# Side-chain replacements in a minibinder against a MoaD family protein

Target, a MoaD family protein from Syntrophomonadaceae: MKVLFFATLRKVTGCTETEVHGPADLEGVLRELGARYGSAFKEKVFPDGQLSRDVMVMINGHAVEHLGGSKAVVNEDDTIAIFPRLAGG

Starting minibinder, 88 residues: DNNSISLSKIKRLLEKYQKKEGLKPLKKETKILALAYIADLADDYGLSESMVEKIIKEIFRVYKNNGYKISFQDIIRIVRKFKKKASQ

The site lay mostly on the target's strands, where L4, F6, M56, M58, A81 and F83 formed a nonpolar surface, accompanied by polar N60 and T79 and charged R10 and E17. The binder met it with helices 2 and 4. All structures and outcomes were computed rather than measured, with each effect judged by comparing predicted interfaces. Each round started from the baseline, the best design up to that point.

## Round 1

The short version for binder replacements D40->N/Q73->M: likely worse binding. D40 had rested against target F6, formed a salt bridge with target R10 and hydrogen-bonded to the backbone of target A7. Q73 had hydrogen-bonded to target T79. Asparagine lacks the charge and methionine the amide, but the variant could not be placed reliably, leaving the cause unresolved. The baseline stood.

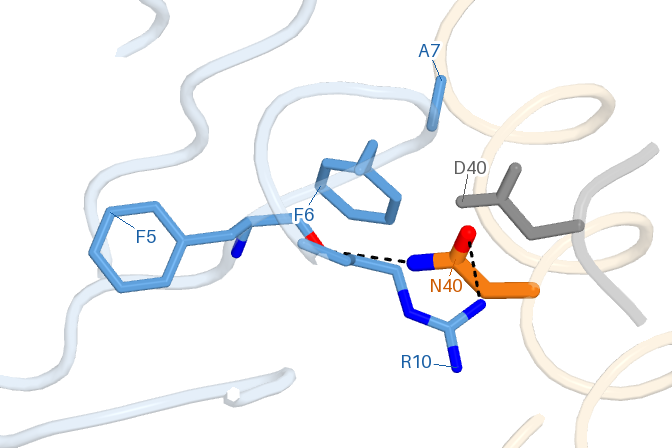
Binder D40->N, with the old side chain in gray, the new in orange, and target F6, A7 and R10 in blue. Each close-up shows one of several predicted models, with close polar atoms joined by dashes; the text follows the consensus of the predictions, so the two can differ.

## Round 2

Next came K31->T/A36->Y, with a predicted gain of affinity. On binder helix 2, the small A36 had touched only target F6. Tyrosine also reached target A7, F83, P84 and L86, and hydrogen-bonded to the P84 backbone. Binder position 31 made no consistent contact in either form, so the ring's wider nonpolar coverage was the likelier cause. Both replacements entered the baseline.

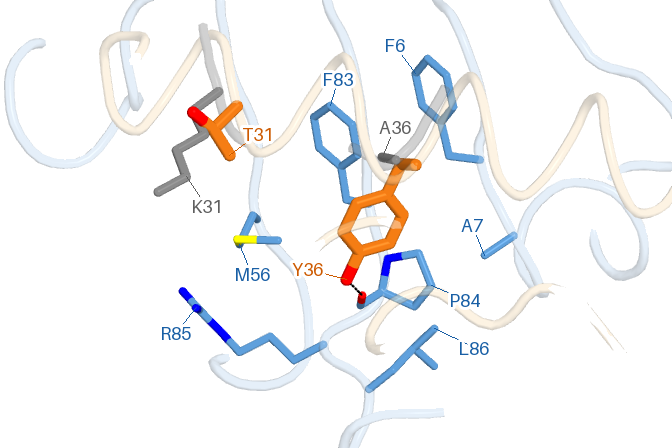
Binder A36->Y/K31->T, with target F6, A7, F83, P84 and L86.

## Round 3

The L7->K/E29->Q/Y36->K variant was predicted to be strongly affinity-reducing. Binder L7 had touched target L86, E29 had touched target M58, and Y36 had covered the patch around target F83. No dependable binding geometry emerged. Placing lysines against nonpolar surface was plausibly costly, and all three replacements were discarded.

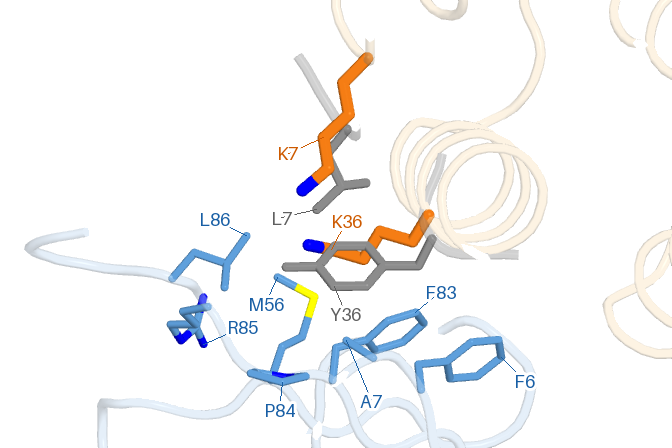
Binder Y36->K/L7->K, with target F6, F83 and L86.

## Round 4

In brief, E29->K/I76->L likely worsened binding. Binder position 29 still lay against target M58 despite its reversed charge, and L76 settled against target L4, which isoleucine had only grazed. These contacts did not explain the loss. Neither replacement was kept.

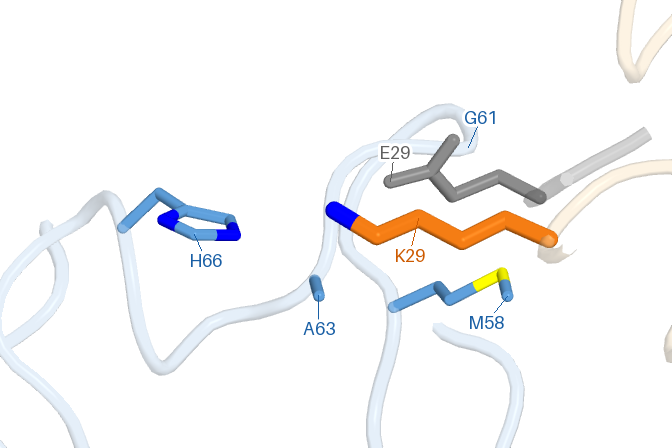
Binder E29->K, with target M58, G61 and A63.

## Round 5

For T30->N/Y36->F/F82->W, the predicted outcome was a gain of affinity. Without the hydroxyl, binder F36 lost the hydrogen bond to target P84, but it retained tyrosine's packing partners and added target M56. That bond therefore appeared dispensable. Binder positions 30 and 82 had no persistent target contact before or after, although indirect contributions remained possible. All three replacements were carried forward.

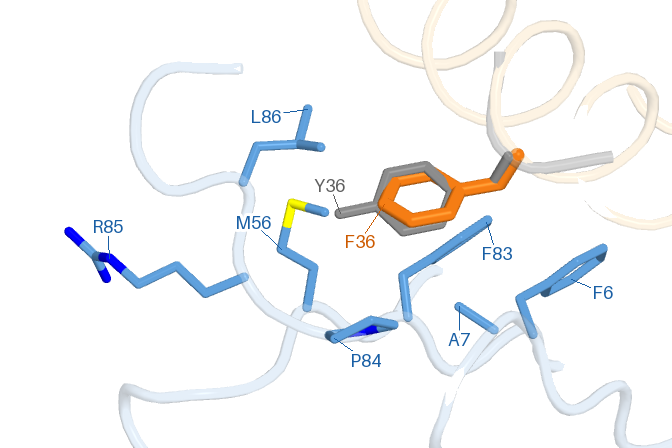
Binder Y36->F, with target F6, M56, F83 and P84.

## Round 6

In the modelled complex, D40->E/F72->W/Q73->H was a strongly affinity-reducing change. On binder helix 4, F72 had nestled among target M58, N60, G61, T79 and A81. Tryptophan might have crowded that space, while the longer glutamate might have misaligned the bonds to target A7 and R10. Without a trustworthy pose, neither effect could be separated from histidine's. The baseline was retained.

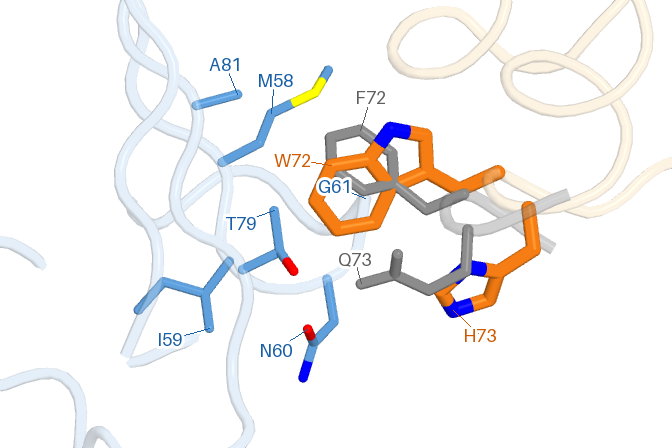
Binder F72->W/Q73->H, with target M58, N60, T79 and A81.

## Round 7

The short version for E29->K/F72->Q: likely much worse binding. Binder Q72 only brushed target T79, giving up the ring's broad packing. K29 kept target G61 but lost target M58, and binder I76 lost target L4. Since E29->K had also appeared in the milder loss of round 4, the missing ring was probably the larger problem. The pair was dropped.

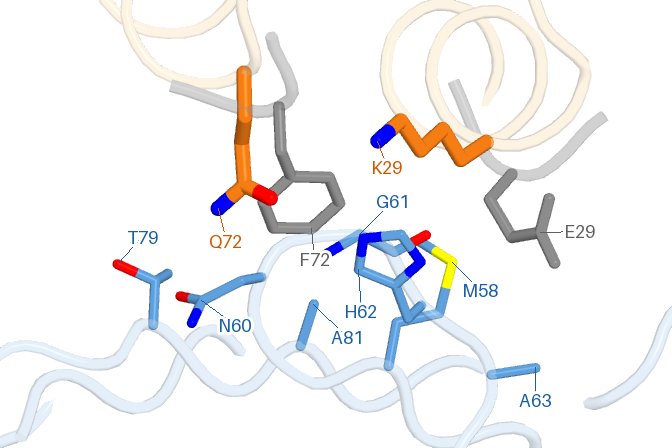
Binder F72->Q/E29->K, with target M58, G61 and T79.

## Round 8

This round tested L33->F/D40->E/Q73->L, and the prediction was a large loss of affinity. Binder L33 had packed against target F6 and F83, where a bulkier ring might not fit. The variant also lengthened the acid facing target R10 and removed the amide that bonded to target T79. Its placement was too uncertain to apportion blame, and it was set aside.

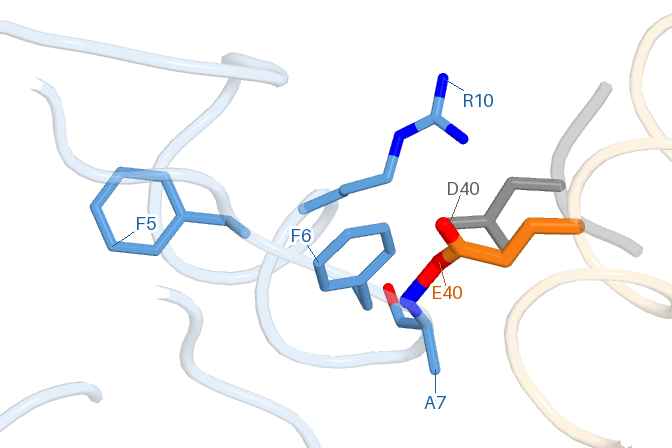
Binder D40->E, with target F6, A7 and R10.

## Round 9

The S8->F/F36->M/Q73->H variant was computed to be affinity-reducing. Binder M36 held target F83 and L86 but lost target F6, A7, M56 and P84. H73 preserved the hydrogen bond to target T79 and added packing against target N60, while binder position 8 remained unengaged. Flexible methionine thus seemed a poor substitute for a broad ring. The baseline did not change.

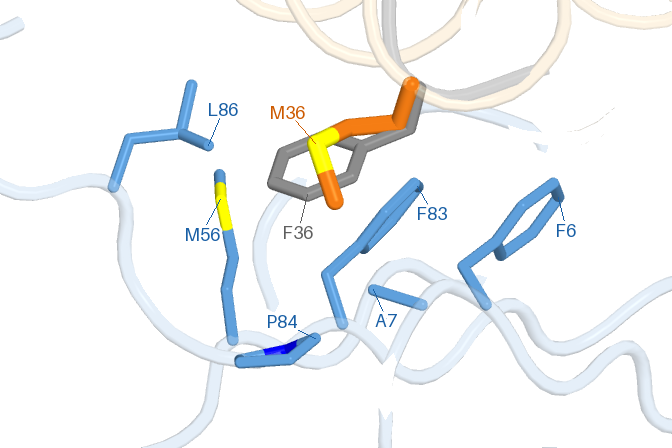
Binder F36->M, with target F6, F83 and L86.

## Round 10

In short, I32->T/F36->I likely weakened binding. Binder T32 kept target F83 and gained target L86, but lost target M56 and M58. I36 reached only target F6, A7 and F83, and binder L33 lost its contact with target F83. The smaller side chains probably covered the nonpolar surface less fully. Neither was adopted.

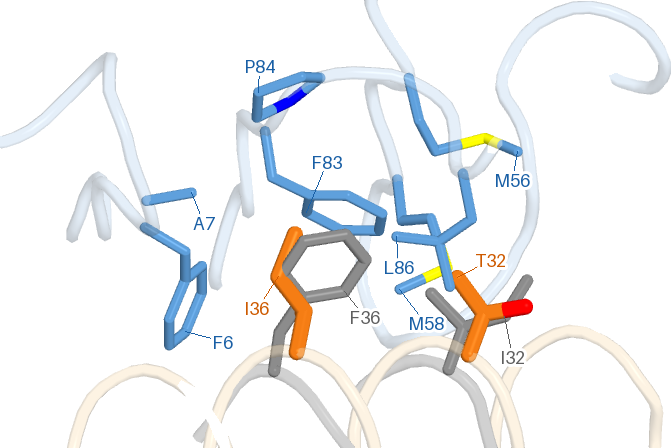
Binder F36->I/I32->T, with target F6, M56, M58 and F83.

## Round 11

For I10->V, the predicted outcome was essentially no change in affinity. This position on binder helix 1 had no lasting target contact with either side chain. A salt bridge appeared between binder D43 and target R10 without evident benefit. The baseline kept I10.

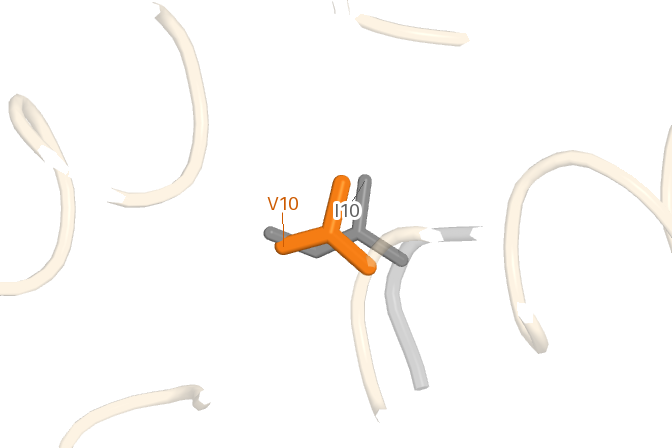
Binder I10->V, with no target residue near enough to be drawn.

## Round 12

In complex with the target, K27->N/F36->Q was predicted to reduce affinity. K27, in a binder loop, had hydrogen-bonded to target H62, whereas asparagine found no regular partner. The polar Q36 touched only target F6 and F83, and binder I32 lost target F83. Either the missing bond or the thinner packing could have mattered. Both replacements were rejected.

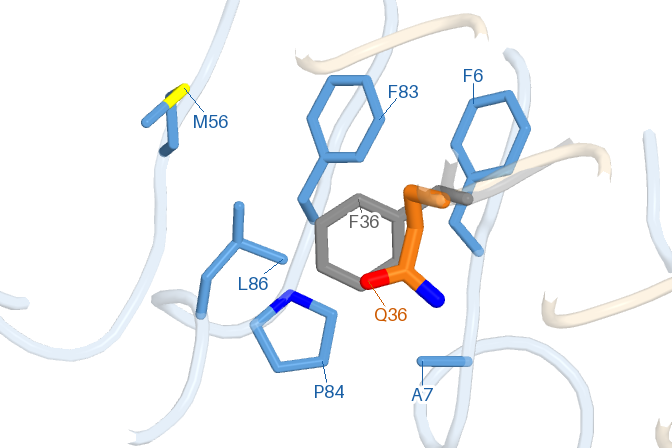
Binder F36->Q, with target F6, F83, P84 and L86.

## Round 13

The short version for F72->Y: likely far worse binding. Binder Y72 still met target M58, N60 and G61, but no longer target T79 or A81. This lone replacement isolated the cost of adding a hydroxyl. Together with the tryptophan and glutamine variants, it suggested a snug site intolerant of extra bulk or polarity. F72 stayed.

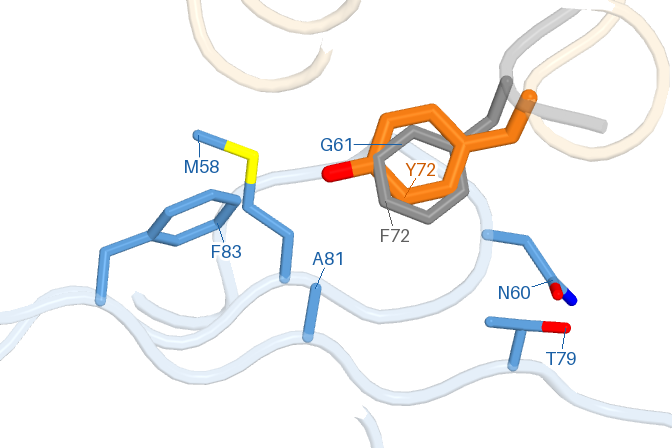
Binder F72->Y, with target M58, N60, G61, T79 and A81.

## Round 14

Next was Q73->F, with a predicted gain of affinity. Binder F73 exchanged the hydrogen bond to target T79 for packing against target N60 and T79, while binder I76 slipped from target L4. Polar residues also offer carbon surfaces, and a flat nonpolar ring apparently suited these. Methionine, leucine and histidine had been tried here only alongside other replacements, so their own effects were unknown. F73 joined the baseline.

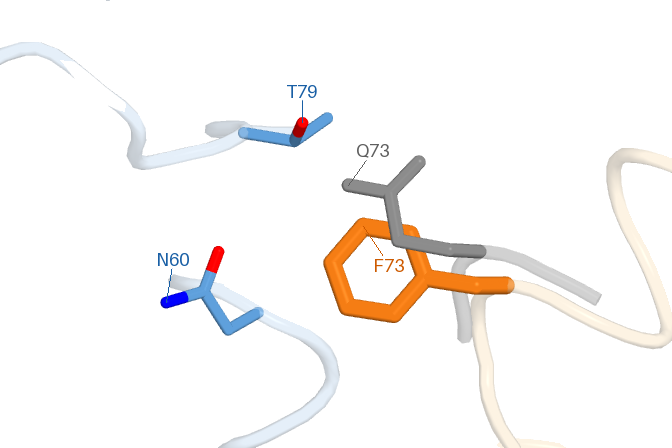
Binder Q73->F, with target N60 and T79.

## Round 15

The L33->R variant was modelled as strongly affinity-reducing. Binder L33 had lain against the rings of target F6 and F83. No reliable complex emerged with arginine, plausibly because a long, charged side chain was hard to bury there. The baseline kept leucine.

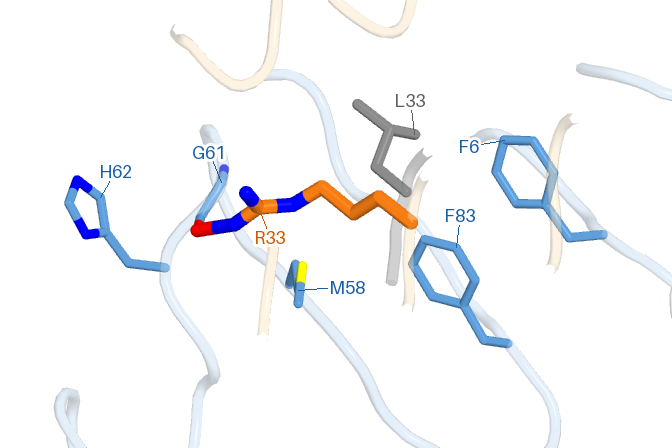
Binder L33->R, with target F6, M58 and F83.

## Round 16

In brief, E29->M/I32->F/I76->A likely made binding much worse. Binder E29 had contacted target M58 and G61, I32 had fitted against target M56, M58 and F83, and I76 had skimmed target L4. Crowding at position 32 was one possible cause, but the variant's pose was too uncertain to tell. None of the replacements was kept.

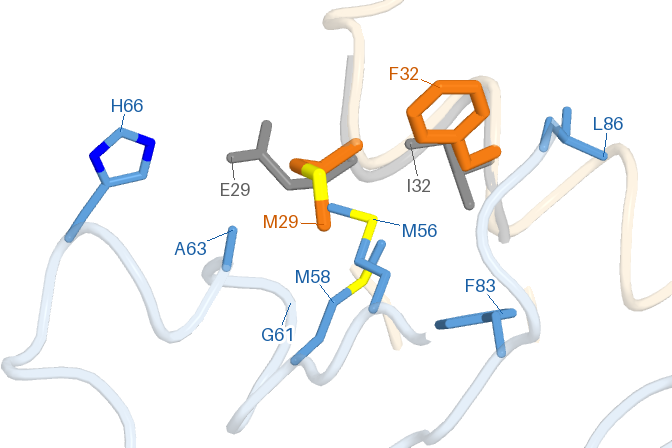
Binder E29->M/I32->F, laid onto the earlier design's pose, with target M56, M58 and F83.

## The resulting design

Best design overall: DNNSISLSKIKRLLEKYQKKEGLKPLKKENTILALFYIADLADDYGLSESMVEKIIKEIFRVYKNNGYKISFFDIIRIVRKWKKKASQ

This design carried T30->N/K31->T/A36->F/Q73->F/F82->W. It was predicted to bind far better than the start, and its interface was modelled with confidence.

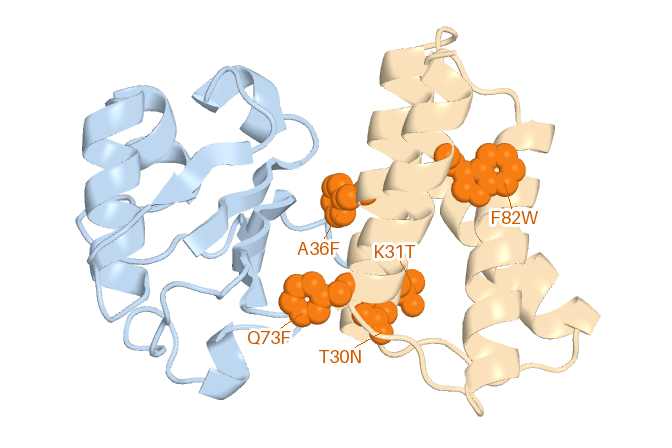
The whole final complex, with the target in pale blue, the binder in pale orange and side chains that differ from the start as orange spheres.

## What the target wanted

On binder helix 2, the predictions favored an aromatic ring at position 36, with phenylalanine spanning target F6, A7, F83, P84 and L86, although no round changed that position alone. Aliphatic I32 and L33, supported by E29 and Y37, completed the binder's cover of target F6, M56, M58 and F83. Binder D40 and D44 paired with target R10. Every variant lacking D40 fared worse, though each carried other replacements.

On binder helix 4, single replacements gave the clearest evidence: the predictions favored phenylalanine at both 72 and 73, against the surface around target N60 and T79. Binder R80 added a salt bridge to target E17, despite lying near the like charge of target K2.

The predictions argued against tyrosine at binder position 72 and arginine at 33. Less directly, they disfavored other departures from F72, non-aromatic residues at 36, lysine at 29, resizing I32, and lengthening or neutralizing D40. Overall, they favored closely fitted nonpolar side chains across the target's strands, with complementary charges alongside.